Antibody mutations at an interface with PhoB

The target was the phosphate regulon response regulator PhoB from an unclassified Bradyrhizobium.

Target sequence: MEVPKNQASKQLSDGDEQSNSARVACSRDHLEFLDVVMDVRTQRVSRSGRPIKMRPVEFRLLQYFLEHPQQVFSRAELLSSIWGQHLHVVSRTVDVHVGRLRKALNKNGQPNCIRTVHSRGYSLDAQD

Starting antibody Fv, with heavy (HC) and light (LC) chains each numbered sequentially: VH: QVQLQESGPGLVKPSETLSLTCTVSGFLIRSYGWHWVRQAPGKGLEWLGVIYGDGSTNYNTPFTSRLTISVDTSKNQFSLKLSSVTAADTAVYYCAREIVYGLDHWGQGTLVTVSS VL: EIVLTQSPDFQSVTPKEKVTITCRASQSVDHYLHWYQQKPDQSPKLLIKHASVLESGIPSRFSGSGSGTDFTLTINSLEAEDAATYYCQQTYNGTSTFGQGTKLEIK

The two are predicted to dock like this:
Amino acid sequence: MEVPKNQASKQLSDGDEQSNSARVACSRDHLEFLDVVMDVRTQRVSRSGRPIKMRPVEFRLLQYFLEHPQQVFSRAELLSSIWGQHLHVVSRTVDVHVGRLRKALNKNGQPNCIRTVHSRGYSLDAQD
Amino acid sequence: QVQLQESGPGLVKPSETLSLTCTVSGFLIRSYGWHWVRQAPGKGLEWLGVIYGDGSTNYNTPFTSRLTISVDTSKNQFSLKLSSVTAADTAVYYCAREIVYGLDHWGQGTLVTVSS
Amino acid sequence: EIVLTQSPDFQSVTPKEKVTITCRASQSVDHYLHWYQQKPDQSPKLLIKHASVLESGIPSRFSGSGSGTDFTLTINSLEAEDAATYYCQQTYNGTSTFGQGTKLEIK
């Protein structure tokens, strides 16, 4: 499922971003999907408007999901994207951090939005 | 084009309930925090409270016994009720959106006068 | 309740000069401190969030610093349109308070 608003908001100012890095702090500030909002510049996250605390690894993992909502990522893809290809970290490390991410996102009883796709990996997705 | 608009009676009698509504356009109300802030004439800003998209609230301590903030997601609105008002409650009342700690959008404000 | 005390209450300043406004919290608020500008008969406008992050669209002459209990808003080269009242706000622990405000006027 491609969500035009999220794809558009993430990619809207890509042409502006290269100039922004070189001149002034004029960059995209927020990534959003469902009721999850991330402020990239302050590295803060909210769910249902309520700020939540998040460790750096879970933050990077969530950022990656928010940049590609509804896309299914294998454990290997997540491992490579978050820990890099030169790290010798096992794929179960991804499961631990996804678990921590879910716990942080669902702390106040919110529905799970990180879906396990059996035999394929994980996706940021609306729960049925 | 985010717009927050306060509405409600501009005059309230002492001991009665002040009631205001903020109509939100351009945002899904469930995704953010929604604040009420007031400012007595010639004075500073005073935070009243917040309601989040999940319906949870936090109120400034002096107001916990008199203040109710509520949300109507079907109308994309949130509301303020402040009971037992006195002249000290005369102020401009603002609604505002919280996006991850900052109040980045504010309504224009509405003056409510408490007078006999 | 966390009390925010701003200094000074009022300052008359000359254009192009550097202006510094301080906000002191009665207890640590970490980096959960934000700055607003309010011009007469207008709604407040967010300038700086999370102590030091400039809000989009705000001129780079504005900057913020500090953490814990002591915070500073700086205007490095004052412009005439910067005449306004400035407020700090803390958002630590789910409740909020504002400082009493600092009014800047142009000489």
């Amino acid at each position: 499922m491609e969500v035009p608003k999220n794809q558009a908001s993430k990619q809207l100012s890509d042409g502006d971003e290269q100039s922004n890095s070189a001149r002034v702090a004029c960059s995209r500030d927020h990534l959003e999907f469902l009721d999850v909002v991330m402020d990239v510049r302050t590295q803060r996250v909210s769910r249902s408007g309520r700020p939540i605390k998040m460790r750096p690894v879970e933050f990077r993992l969530l950022q990656y999901f928010l940049e590609h909502p509804q896309q299914v990522f294998s454990r290997a893809e997540l491992l490579s994207s978050i820990w890099g290809q030169h790290l010798h970290v096992v794929s179960r490390t991804v499961d631990v951090h996804v678990g921590r991410l879910r716990k942080a996102l669902n702390k106040n009883g919110q529905p799970n939005c990180i879906r396990t796709v059996h035999s394929r990996g994980y996706s940021l997705d609306a729960q049925d | 084009q985010v717009q927050l608009q306060e509405s409600g009676p501009g005059l309230v009698k002492p001991s009665e309930t002040l009631s205001l509504t903020c109509t939100v356009s351009g945002f899904l109300i469930r995704s953010y925090g929604w604040h009420w802030v007031r400012q007595a004439p010639g004075k500073g800003l005073e935070w009243l409270g917040v309601i989040y998209g999940d319906g949870s609230t936090n109120y400034n301590t002096p107001f916990t016994s008199r203040l109710t903030i509520s949300v109507d997601t079907s109308k994309n609105q949130f509301s303020l009720k402040l009971s037992s008002v006195t002249a000290a409650d005369t102020a401009v009342y603002y609604c505002a959106r919280e996006i991850v700690y900052g109040l980045d959008h504010w309504g224009q404000g509405t003056l409510v006068t408490v007078s006999s | 309740e966390i009390v925010l005390t701003q200094s000074p209450d009022f300052q008359s300043v000359t254009p192009k000069e550097k202006v510094t406004i301080t906000c002191r919290a009665s207890q640590s608020v970490d980096h959960y401190l934000h700055w607003y500008q309010q011009k007469p008969d207008q709604s407040p406008k967010l300038l700086i969030k999370h102590a030091s992050v400039l809000e989009s669209g705000i001129p780079s002459r504005f900057s913020g610093s500090g953490s814990g209990t002591d915070f500073t808003l700086t205007i490095n080269s004052l412009e005439a349109e910067d005449a306004a009242t400035y407020y700090c706000q803390q958002t630590y622990n789910g409740t909020s308070t504002f400082g009493q405000g600092t009014k800047l006027e142009i000489k």

All structures and binding effects described here were computed, and none was measured.

In the first round, HC S31N in CDR-H1 was predicted to strengthen binding. Like the serine, Asn31 rested against target Asp35 and shared a backbone hydrogen bond with target Gly49, but the pose shifted and a hydrogen bond to the backbone of target Leu34 was lost. These contacts did not explain the gain. The variant became the reference, the design on which further mutations were made and judged.

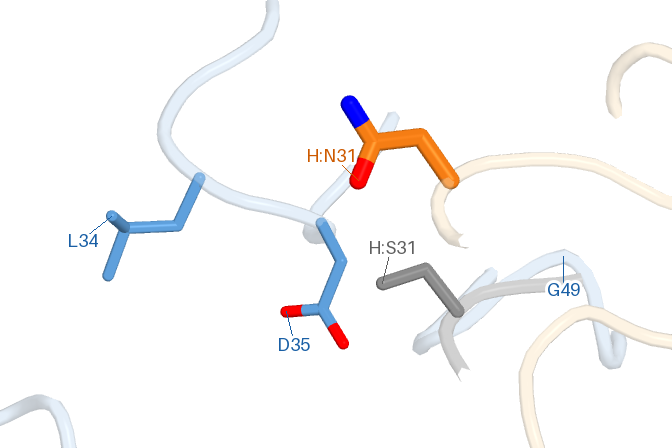
HC S31N, with the old side chain in gray, the new one in orange, and target Leu34, Asp35 and Gly49 in blue. Throughout, dashed lines are the polar contacts of just the one model drawn; the text goes by what most predictions agree on, which may be fewer bonds.

With HC Y32F, at the next position, predicted binding was much weaker. Phe32 still lay against target Glu32 and Val37 but lacked the hydroxyl that had hydrogen-bonded to the glutamate. Elsewhere, HC Asn31 gained a bond to the target Leu34 backbone, and HC Tyr52 lost contact with target Pro51. The missing hydroxyl was the likeliest cause, and tyrosine was retained.

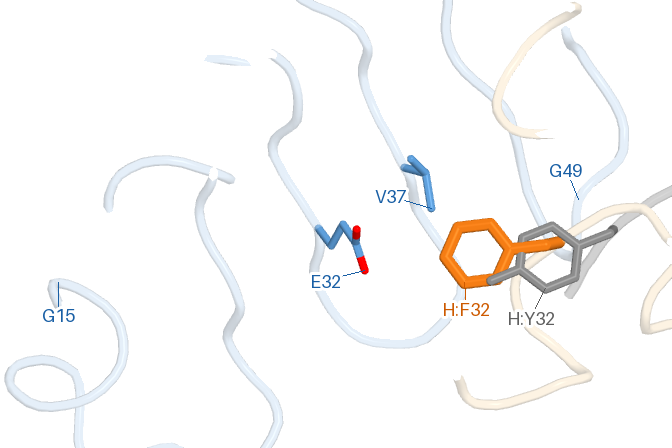
HC Y32F beside target Glu32, Val37 and Gly49.

LC H50E, in CDR-L2, outperformed the reference in silico. Both side chains touched target Thr42 and Arg44, but glutamate replaced a hydrogen bond to the arginine with a salt bridge, which probably suited that positive charge better. HC Asn31 also bonded to the target Leu34 backbone, while HC Val100 lost contact with target Val37. The mutation joined S31N in the reference.

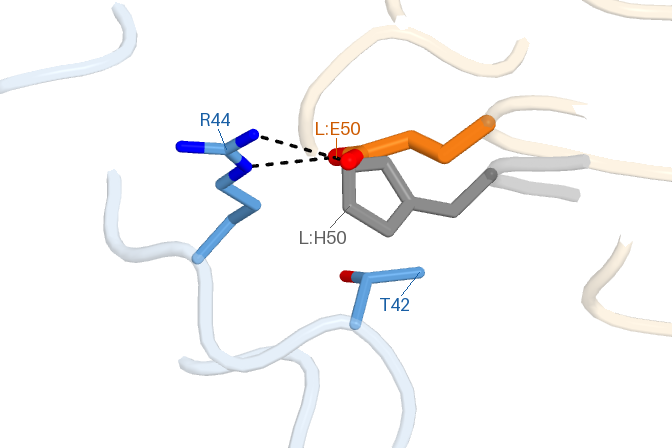
LC H50E with target Thr42 and Arg44.

In CDR-H3, HC V100Y was computed to be highly unfavorable. Tyrosine kept the valine's contacts with target Asp39, Arg44 and Val45 and added hydrogen bonds to the target backbone at Val37, Asp39 and Arg44. However, the pose moved: among other changes, HC Asn31 parted from target Leu34 and Asp35, and LC Lys49 approached the similarly charged target Arg44. Accommodating the large ring apparently cost more than the new bonds returned, so valine stayed.

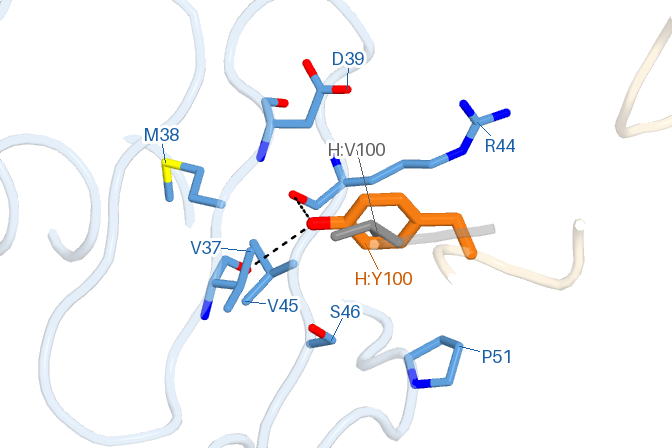
HC V100Y among target Val37, Asp39, Arg44 and Val45.

The HC E98Y variant, in the same loop, was predicted to bind far worse and was dropped. Glu98 had only grazed target Gly49 and Pro51, and Tyr98 grazed Gly49 alone. So small a difference did not account for the loss, although the glutamate may have helped shape the loop.

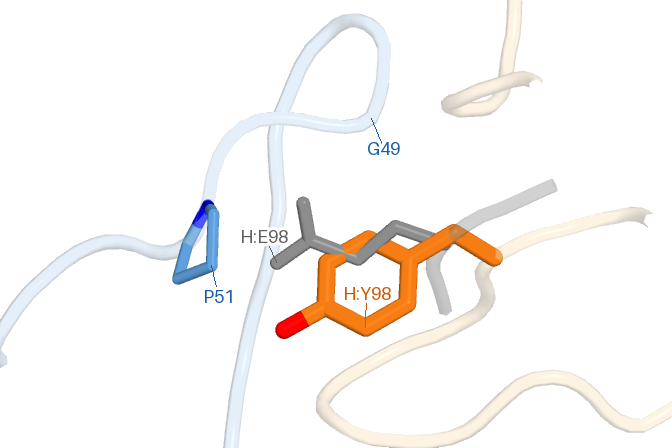
HC E98Y near target Gly49 and Pro51.

The next round tested HC D54H in CDR-H2, which greatly underperformed in silico. Asp54 had sat against target Ser48 and formed a salt bridge with target Arg50. The variant could not be placed reliably, leaving its contacts unknown, but histidine could not have supplied that negative charge. Aspartate was kept.

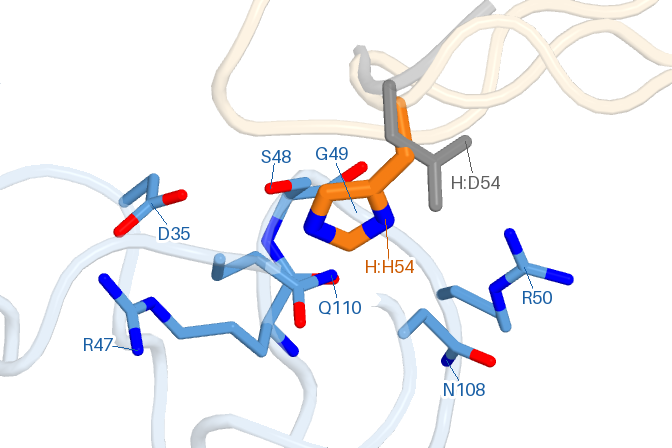
HC D54H laid onto the reference pose, with target Ser48, Gly49 and Arg50.

LC S56H, in CDR-L2, left predicted binding about the same and was not adopted. Serine had hydrogen-bonded to target Asp29, whereas histidine scarcely reached it, suggesting that this bond contributed little.

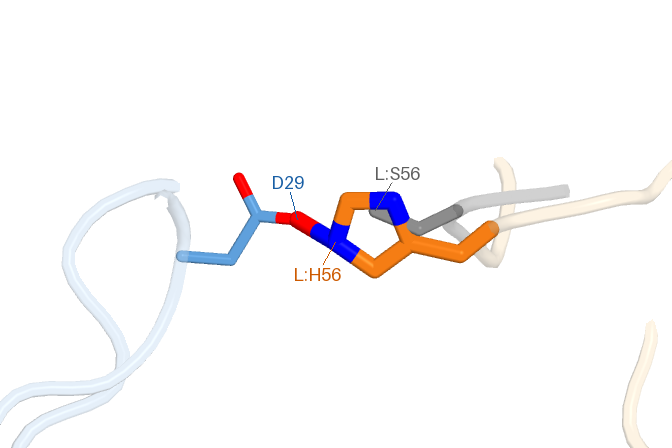
LC S56H next to target Asp29.

HC Y32F was then repeated on the reference that now carried LC Glu50, and it was predicted to weaken binding. The pose shifted, and the ring stayed on target Val37 but lost both its hydrogen bond and its packing with target Glu32. The penalty was smaller than before, yet both rounds pointed to a useful hydroxyl, and tyrosine remained.

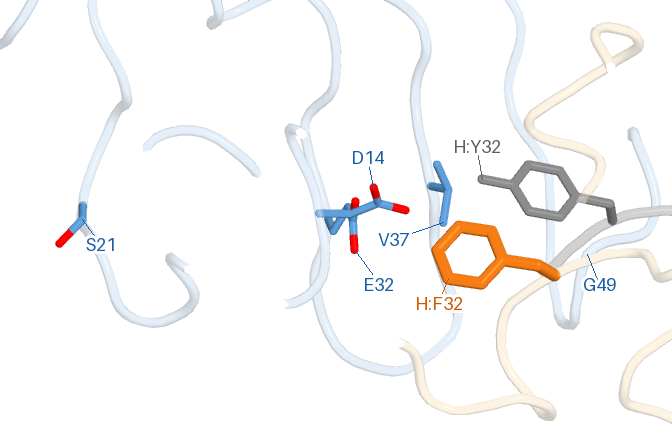
HC Y32F with target Glu32, Val37 and Gly49.

Predicted binding was stronger with HC G102P in CDR-H3. Neither glycine nor proline made lasting contact with the target, but nearby HC Val100 now also packed against target Val37, Ser46 and Pro51. Glycine leaves a backbone flexible and proline restricts it, so the mutation may have held the loop in a shape that seated the valine more fully. It was carried forward with HC S31N and LC H50E.

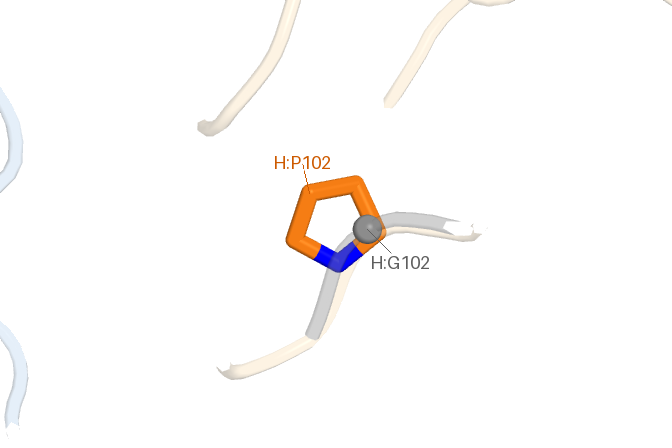
HC G102P, with no target residue close enough to be drawn.

HC S56M, in CDR-H2, was computed to be roughly neutral. Methionine exchanged the serine's hydrogen bond to target Arg50 for packing against that residue, and HC Asp54 also settled against the arginine. The added contact may have offset the lost bond. The reference was unchanged.

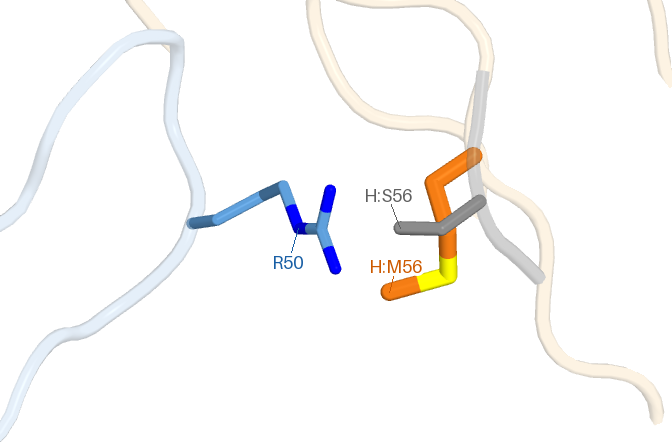
HC S56M alongside target Arg50.

On the other chain, LC S56N performed about as well as the reference in silico and was set aside. Asparagine hydrogen-bonded to target Arg41, where serine had bonded to target Asp29. Together with the histidine result, this suggested that the position depended on no particular partner.

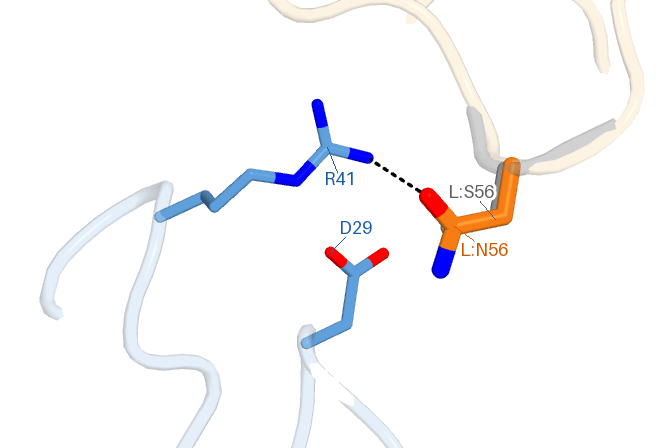
LC S56N with target Asp29 and Arg41, the reference laid onto the new pose.

Its neighbor, LC E55N, made no appreciable difference to predicted binding. Glu55 had lain near another negative charge, target Asp29, while the neutral asparagine only brushed target Asp29 and Arg41. Any repulsion relieved was presumably mild, and the reference kept its glutamate.

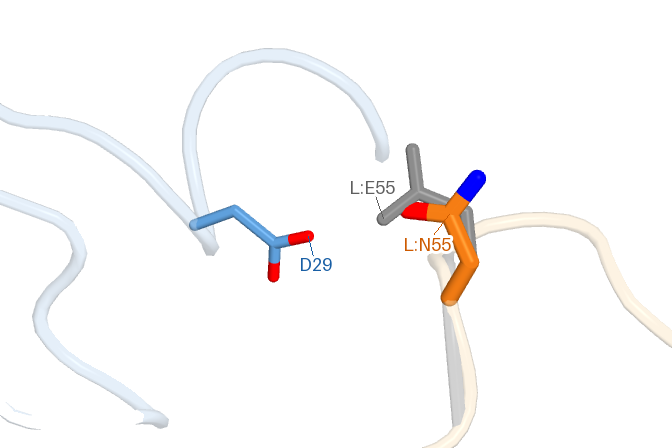
LC E55N near target Asp29, the reference laid onto the new pose.

HC D54R was predicted to weaken binding severely and was discarded. It put a positive side chain where aspartate had paired with target Arg50, and no dependable pose emerged. With histidine also poorly tolerated, the simplest inference was that this site needed its negative charge.

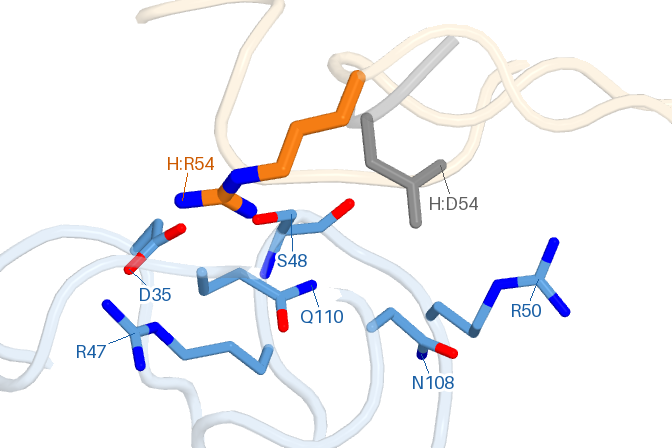
HC D54R laid onto the reference pose, with target Arg47, Ser48 and Arg50.

The framework mutation LC K49H was computed to be unfavorable. Lysine had formed salt bridges with target Asp29 and Asp39 and touched Thr42, despite lying near the target's positive Arg41. Histidine offered only a hydrogen bond to Asp39. In the altered pose, HC Val100 left target Pro51 and LC Val53 left target Thr42. The long, charged lysine seemed better suited to these acids and was retained.

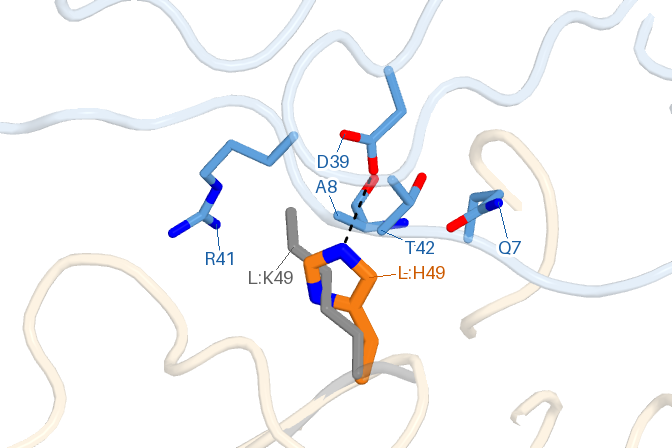
LC K49H with target Asp39, Arg41 and Thr42, the reference laid onto the new pose.

With LC L54D in CDR-L2, predicted binding was essentially unchanged, and the reference stood. The hydrogen bond to target Arg41 survived, though the pose moved and LC Ser56 lost its bond to target Asp29. Position 54 bonded through its backbone, which probably explained its tolerance of a very different side chain.

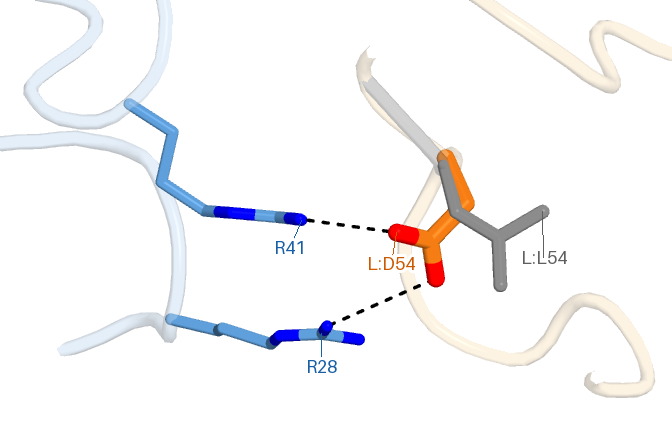
LC L54D with target Arg28 and Arg41, the reference laid onto the new pose.

HC G53D, in CDR-H2, underperformed in silico by a wide margin. Glycine had shared a backbone hydrogen bond with target Ser48, but the variant's position on the target was uncertain. Such a close approach may have left no room for aspartate, or required a backbone shape that favors glycine. The mutation was not kept.

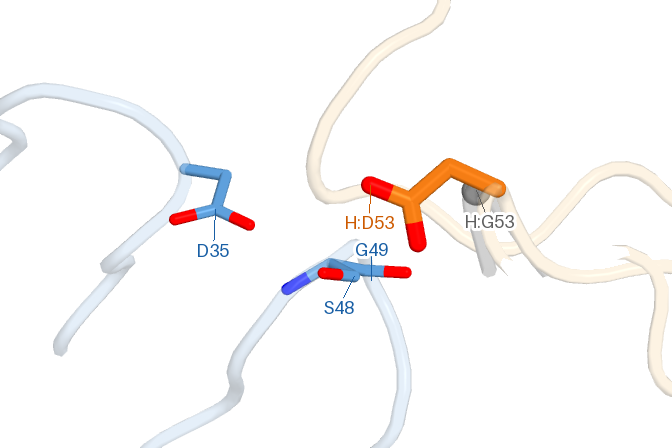
HC G53D laid onto the reference pose, with target Asp35, Ser48 and Gly49.

The HC V100K variant was predicted to bind much worse and was rejected. Valine had nestled among target Val37, Arg44, Val45, Ser46 and Pro51, whereas lysine gave no trustworthy pose. As with tyrosine, a larger side chain probably fitted poorly, and a positive charge near target Arg44 may have added to the cost.

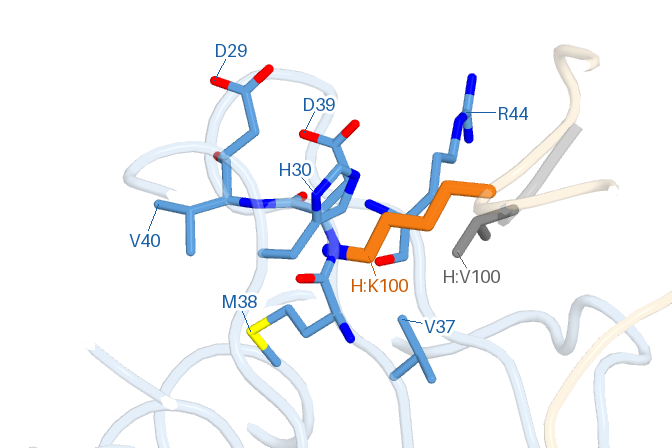
HC V100K laid onto the reference pose, with target Val37, Asp39 and Arg44.

The best design overall combined HC S31N, HC G102P and LC H50E. It was predicted to bind far better than the starting antibody, and its interface was modelled with confidence.

Final sequence: VH: QVQLQESGPGLVKPSETLSLTCTVSGFLIRNYGWHWVRQAPGKGLEWLGVIYGDGSTNYNTPFTSRLTISVDTSKNQFSLKLSSVTAADTAVYYCAREIVYPLDHWGQGTLVTVSS VL: EIVLTQSPDFQSVTPKEKVTITCRASQSVDHYLHWYQQKPDQSPKLLIKEASVLESGIPSRFSGSGSGTDFTLTINSLEAEDAATYYCQQTYNGTSTFGQGTKLEIK

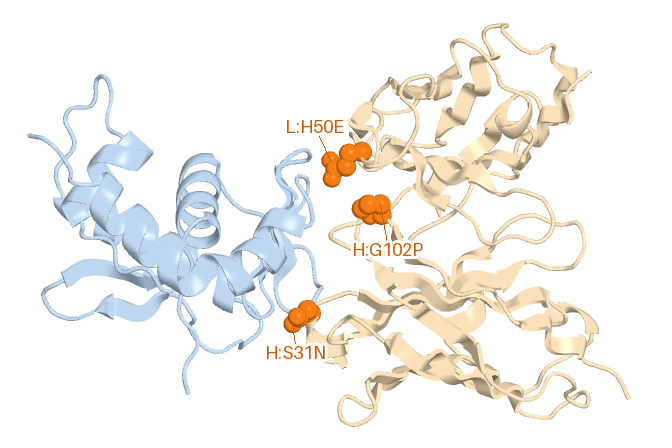
The final complex, with PhoB in pale blue, the antibody in pale orange, and side chains that differ from the start as orange spheres.

Taken together, the predictions favored a binder that met this face of PhoB with complementary charges: aspartate at HC 54 for target Arg50, glutamate at LC 50 for target Arg44, and lysine at LC 49 for target Asp29 and Asp39. Against the target's strands, they favored tyrosine at HC 32, with its hydroxyl on target Glu32, and a compact, nonpolar valine at HC 100, apparently supported by proline at HC 102. Glycine was preferred at HC 53, where the backbones met. Asparagine at HC 31 and glutamate at HC 98 were also preferred, for reasons the contacts left unclear.

The predictions disfavored a bulky or positive residue at HC 100, the removal of the HC Tyr32 hydroxyl, and the loss of the salt bridges at HC 54 or LC 49. The substitutions tried at HC 56 and LC 54 to 56 were tolerated but offered no clear computed gain.